Client: The target is proteasome assembly chaperone 4 from Hymenoptera.

Target sequence: MMVNTAEKKSEVELLPCNFKFHNFIVKIGDTNINCQIIRMEDSLYLWIGDSVNGSMEDLSFALTSSFEKQPIATKIMGSIANATSTNMAKRLSMKFGKAIYVSFNITPNNIILPGIEKRIQEEFKTHADLLSF

Starting nanobody, numbered sequentially: EVQLQESGGGLVQAGGSLRLSCAASGSTFRILNAGWYRQAPGKQREVVAVIFPGGIKLYVDSVKGRFTISRDNAKNTVYLQMNSLKPEDTAVYYCNVHVLTTEIVEEWGKGTLVTVSS

Consultant: All structures and effects on binding here are a model's predictions, with nothing measured in the lab.

Client: What happens with F52L and I104L together?

Consultant: The modelled interface deteriorates sharply. Binder Phe52, in CDR2, rests against target Ile38, Met40 and Tyr45, while Ile104, in CDR3, meets target Asn23, Asn34 and Gln36. With both leucines, no reliable binding arrangement emerges, and this design cannot separate their effects.

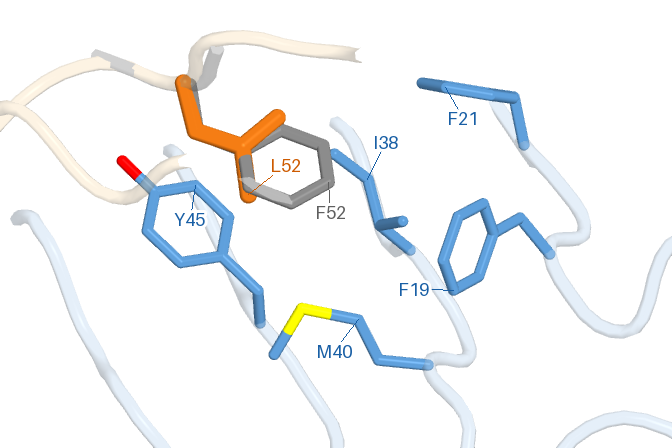
F52L near target Ile38, Met40 and Tyr45, with the old side chain gray, the new one orange and target residues blue. Throughout, dashed lines are the polar contacts of just the one model drawn; the description keeps to bonds found in a majority of the models.

Client: What about L32Y with L100I?

Consultant: Here the modelled interface deteriorates greatly. Binder Leu32, in CDR1, lies against target Trp47 and Met56, and Leu100, in CDR3, against target Asn34, Trp47 and Ser51. The variant cannot be placed confidently. Tyrosine's bulk or isoleucine's branching near the backbone might fit poorly around that tryptophan.

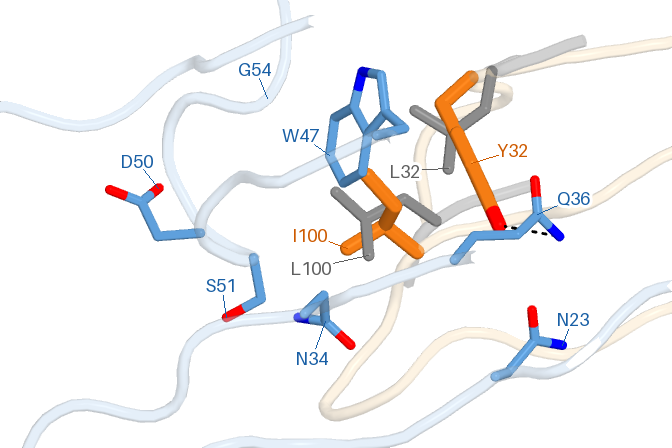
L32Y and L100I near target Asn34, Trp47 and Ser51.

Client: And V50P with F52Y?

Consultant: The modelled interface deteriorates badly, leaving no trustworthy pose. Binder Val50 normally touches target Phe19. Proline could distort its strand, while tyrosine at 52 would bring a hydroxyl to a largely hydrophobic patch. Either might be responsible.

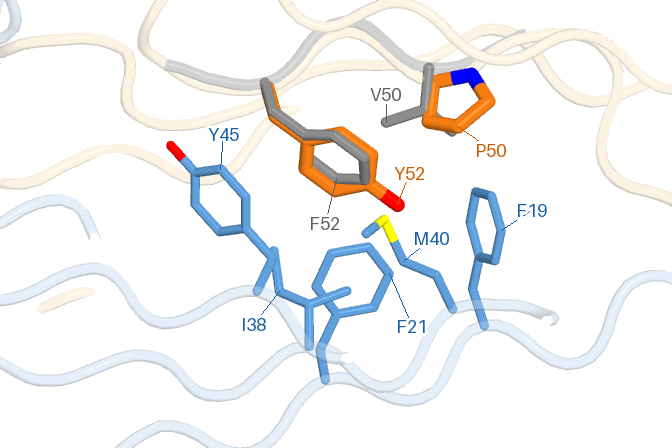
V50P and F52Y laid onto the earlier pose, near target Phe19, Ile38 and Met40.

Client: How does F52L do alone?

Consultant: It improves the modelled interface and gives the best design so far. Binder Leu52 keeps target Ile38 and Tyr45 but gives up Met40, so a smaller, nonaromatic side chain seems to fit more comfortably. This also points to I104L, alone or in combination, as the first design's problem.

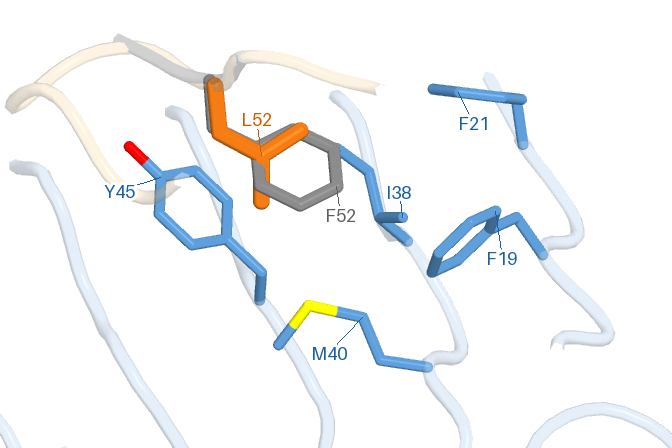
F52L beside target Ile38, Met40 and Tyr45.

Client: With Leu52 carried forward, what does L32V do?

Consultant: The modelled interface deteriorates. Valine still touches target Trp47 but loses Met56, and binder Thr102 loses its backbone hydrogen bond to target Asn34. Leucine's extra reach probably fills this hydrophobic spot better.

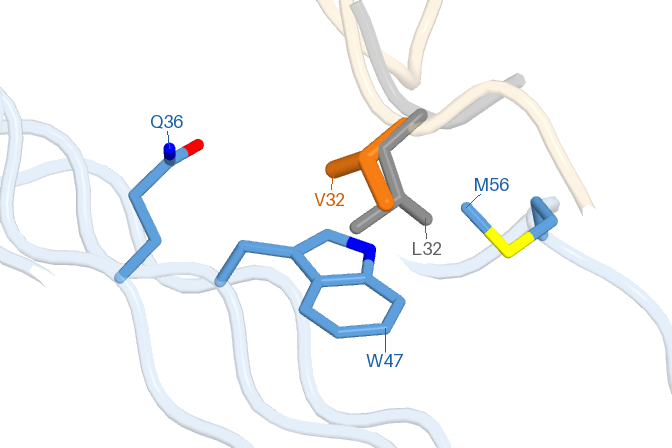
L32V with target Gln36, Trp47 and Met56.

Client: What comes of P53M plus E103L?

Consultant: A large deterioration of the modelled interface. Binder Pro53 sits against target Tyr45, Trp47 and Met56, its backbone hydrogen bonding to Tyr45. The variant binds in a different pose, with Met53 at target Asp42, Ser43, Phe61, Ala99 and Tyr101. Binder Glu103 only grazes target Ile25 and Asn34, and leucine there finds no lasting partner. Losing proline's rigidity is a plausible cause, but is not isolated.

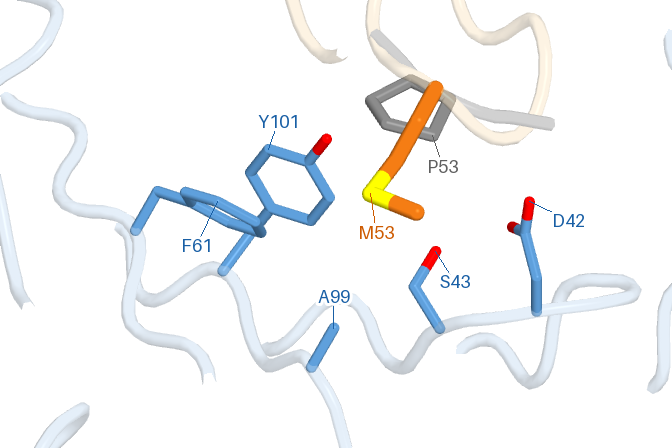
P53M with the old binder laid onto the new pose, near target Asp42, Phe61 and Tyr101.

Client: What about R30L, in CDR1?

Consultant: The modelled interface holds about level, so Arg30 stays. Both side chains touch target Gly54, suggesting the charge is dispensable. The contacts from binder Leu32 to target Met56 and binder Thr102 to target Asn34 vanish here too, so those losses alone may not explain the valine result.

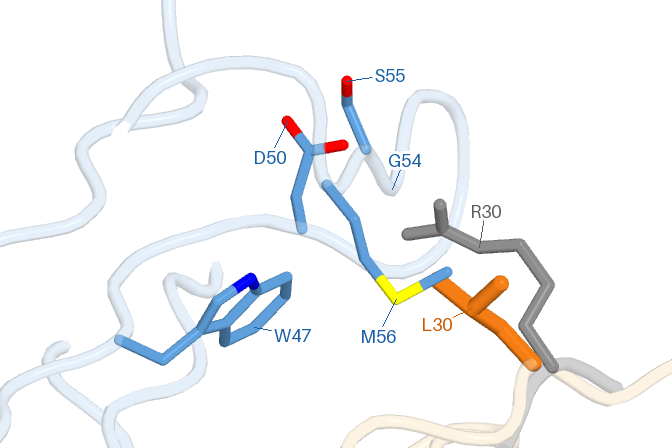
R30L near target Gly54 and Met56.

Client: And L32F with H98K?

Consultant: That pair makes the modelled interface deteriorate severely, with no dependable pose. Binder His98, in CDR3, lies against target Phe21 and hydrogen bonds to Gln36, a dual role that flexible, charged lysine may struggle to fill. Phenylalanine at 32 could also crowd target Trp47.

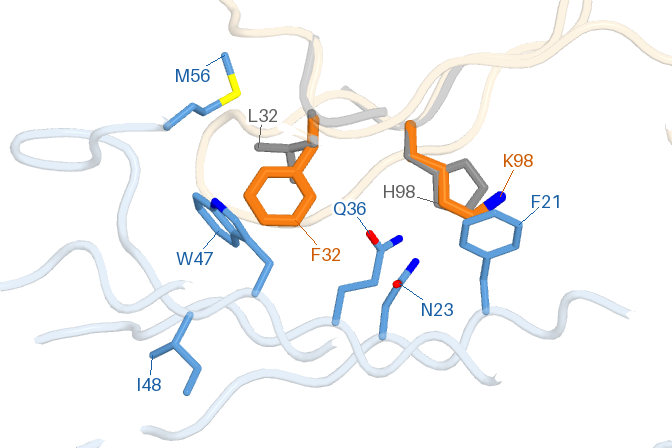
L32F and H98K laid onto the earlier pose, near target Phe21, Gln36 and Trp47.

Client: How do L52I and G54Y fare?

Consultant: The modelled interface deteriorates heavily, and the placement becomes uncertain. Binder Gly54 just brushes target Tyr45, Met56, Leu59 and Met77, and its turn may not accommodate tyrosine. Isoleucine could also disturb the fit of binder position 52 against target Ile38 and Tyr45.

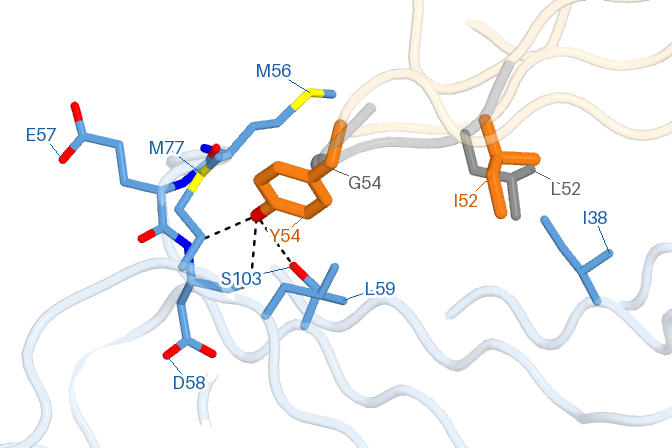
L52I and G54Y near target Ile38, Met56, Leu59 and Met77.

Client: What of N33S with I56F?

Consultant: The modelled interface improves, making this the best design so far. Binder Ser33 keeps asparagine's hydrogen bond to target Gln36 and adds contact with Phe21. In CDR2, Phe56 touches target Met40, whereas isoleucine touched Tyr45, Leu59 and Tyr101. The pose shifts, binder His98 gains a hydrogen bond to target Asn23, and binder Glu103 settles against target Ile25. The smaller serine may allow closer seating, though neither swap can claim the credit alone.

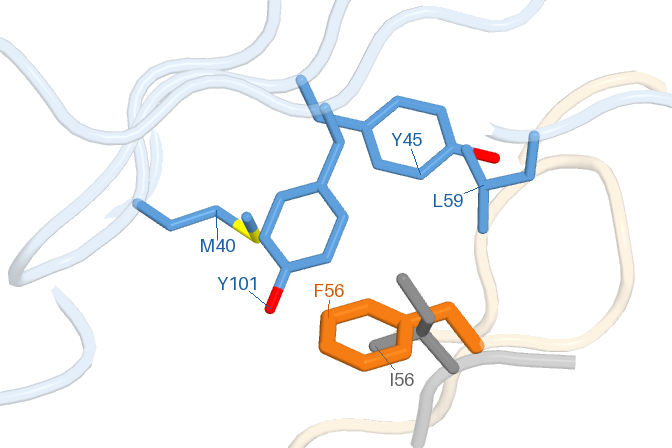
I56F among target Met40, Tyr45, Leu59 and Tyr101.

Client: Building on that, F56E and E103R?

Consultant: Together they improve the modelled interface, and both enter the best design so far. Binder Glu56 drops target Met40 and only skims Tyr45, so the ring appears unnecessary. Binder Arg103 touches target Ile25, as glutamate did. The backbone hydrogen bond to target Tyr45 passes from binder Pro53 to binder Gly54, and Pro53 loses target Met56. These contacts do not clearly explain the gain.

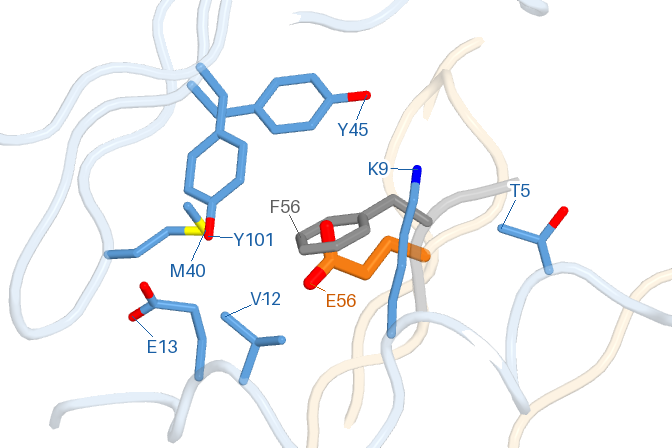
F56E near target Lys9, Met40 and Tyr45.

Client: What happens with P53G and Y59R?

Consultant: The modelled interface deteriorates steeply as the pose shifts. Glycine gives up proline's packing against target Tyr45 and Trp47. Binder Tyr59 pairs backbone to backbone with target Leu15, but arginine holds no stable contact. Binder Leu32, Ser33 and Leu52 also lose target Gln36, Phe21 and Ile38, respectively. A loosened CDR2 could account for such widespread losses.

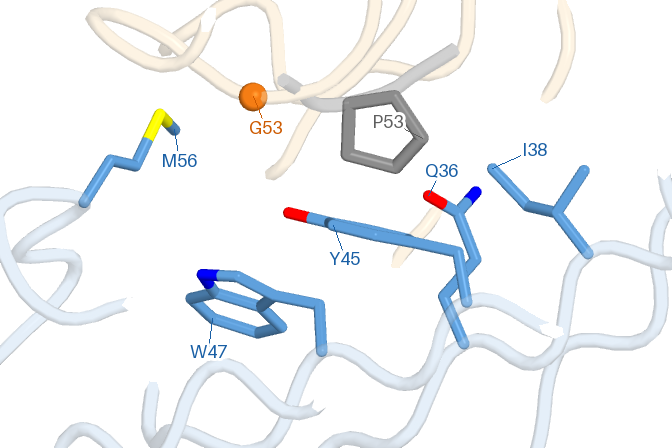
P53G beside target Tyr45, Trp47 and Met56.

Client: And K57A with H98N?

Consultant: With those, the modelled interface deteriorates. Binder Asn98 keeps target Phe21 and the hydrogen bond to Asn23, but loses histidine's bond to Gln36. In CDR2, Lys57 hardly reaches target Ser10, and alanine makes no regular contact. The missing hydrogen bond is the likelier cause, although the swaps are not separated.

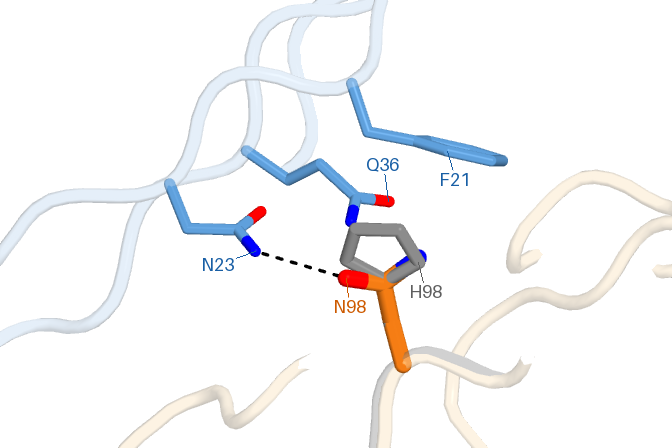
H98N with target Phe21, Asn23 and Gln36.

Client: What do L32T and T101F give?

Consultant: A major deterioration of the modelled interface. Binder Thr32 touches target Met56 in place of leucine's Gln36 and Trp47. At CDR3 position 101, either side chain merely grazes target Ser51. Short, polar threonine probably covers the tryptophan poorly, while the new ring adds exposed hydrophobic surface.

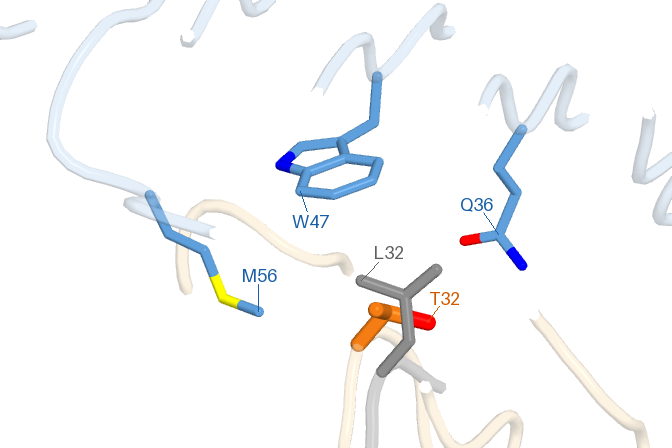
L32T near target Gln36, Trp47 and Met56.

Client: How about R30D with K57Y?

Consultant: The modelled interface deteriorates. In the best design so far, binder Arg30 hydrogen bonds to the backbone of target Gly54 and touches Gly54 and Met56. Aspartate meets target Val52 instead, and binder Tyr57 finds no consistent partner. The pose shifts, parting binder Ser33 from target Phe21 and binder Leu52 from target Ile38. Since leucine was tolerated at 30 earlier, aspartate's shortness or negative charge may matter more than losing arginine, though Tyr57 could contribute.

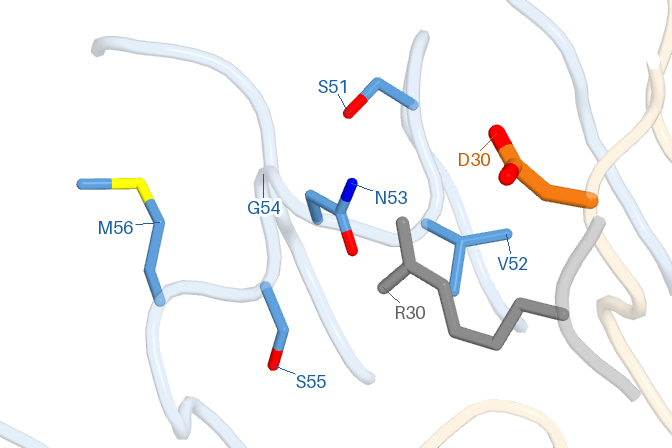
R30D near target Val52, Gly54 and Met56.

Client: What about P53G with G54N?

Consultant: The modelled interface deteriorates drastically, and no convincing pose remains. These swaps alter both binder Pro53, which rests on target Tyr45 and Trp47, and binder Gly54, whose backbone bonds to Tyr45. The turn presumably depends on a rigid residue followed by a flexible one.

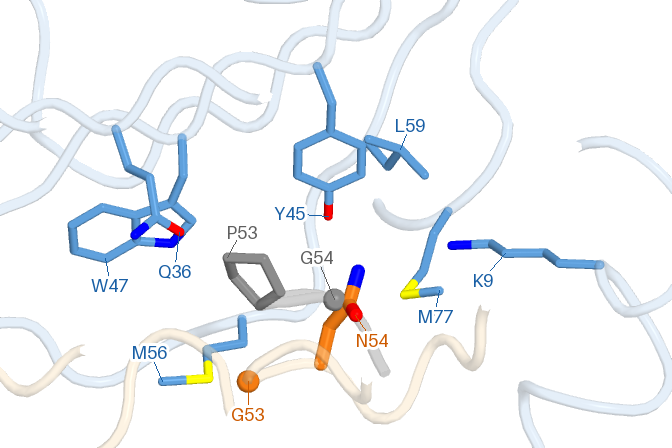
P53G and G54N laid onto the earlier pose, near target Tyr45, Trp47 and Met56.

Client: And G54P with T102I?

Consultant: Those make the modelled interface deteriorate by a wide margin. Binder Pro54 touches target Tyr45 and Leu59, and binder Pro53 regains target Met56, but the backbone bond to Tyr45 disappears; proline has no amide hydrogen to donate. Binder Ile102 also loses threonine's backbone bond to target Asn34, scarcely touching it. The added packing apparently cannot compensate.

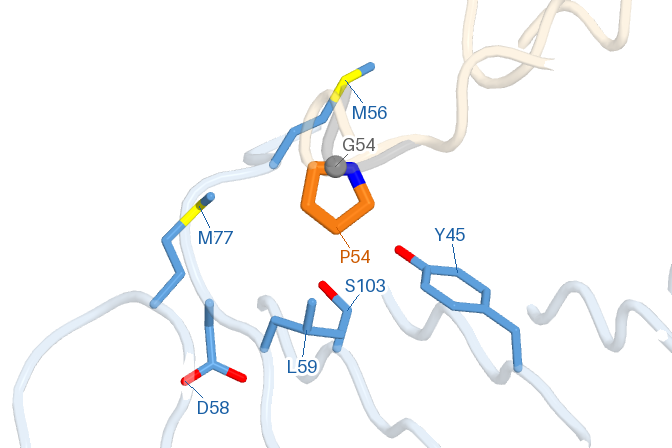
G54P near target Tyr45, Met56 and Leu59.

Client: Which design comes out best overall?

Consultant: The one carrying N33S, F52L, I56E and E103R. Its modelled interface is confidently placed and greatly improved over the start.

Final sequence: EVQLQESGGGLVQAGGSLRLSCAASGSTFRILSAGWYRQAPGKQREVVAVILPGGEKLYVDSVKGRFTISRDNAKNTVYLQMNSLKPEDTAVYYCNVHVLTTRIVEEWGKGTLVTVSS

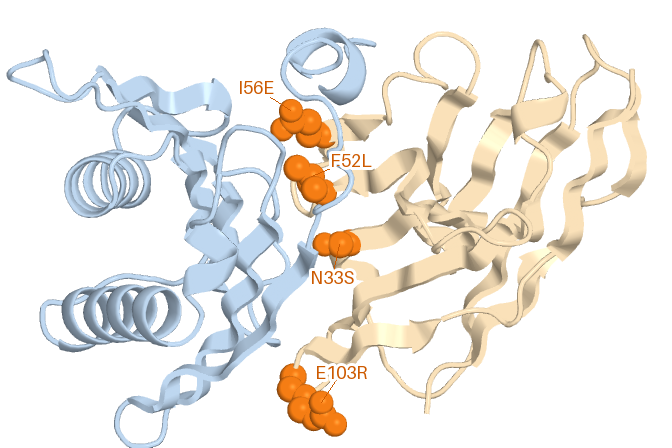
The whole final complex, target pale blue and binder pale orange, with side chains that differ from the start as orange spheres.

Client: So what does this target want from a binder?

Consultant: The predictions favor medium-sized aliphatic side chains on its strand surface: binder Leu32 against target Trp47, Leu52 against Ile38 and Tyr45, Leu100 against Asn34, and Ile104 against Asn23, Asn34, Gln36 and Trp47. Binder Val47, Val50 and Leu58 cover the loop around target Leu15 and Phe19.

They also favor compact polar residues, binder Ser33 and His98, which touch target Phe21 and hydrogen bond to Gln36, with His98 also bonding to Asn23. Binder Pro53 and Gly54 present a turn to target Tyr45, and backbone bonds link binder Tyr59 to target Leu15 and binder Thr102 to target Asn34. Charged residues suit binder positions 56 and 103, at least together, and position 30 accepts arginine or leucine.

The predictions argue against shrinking Leu32. More tentatively, since the evidence comes from paired swaps, they discourage aromatics at 32, aspartate at 30, replacing His98 or Ile104, and altering the Pro53–Gly54 turn.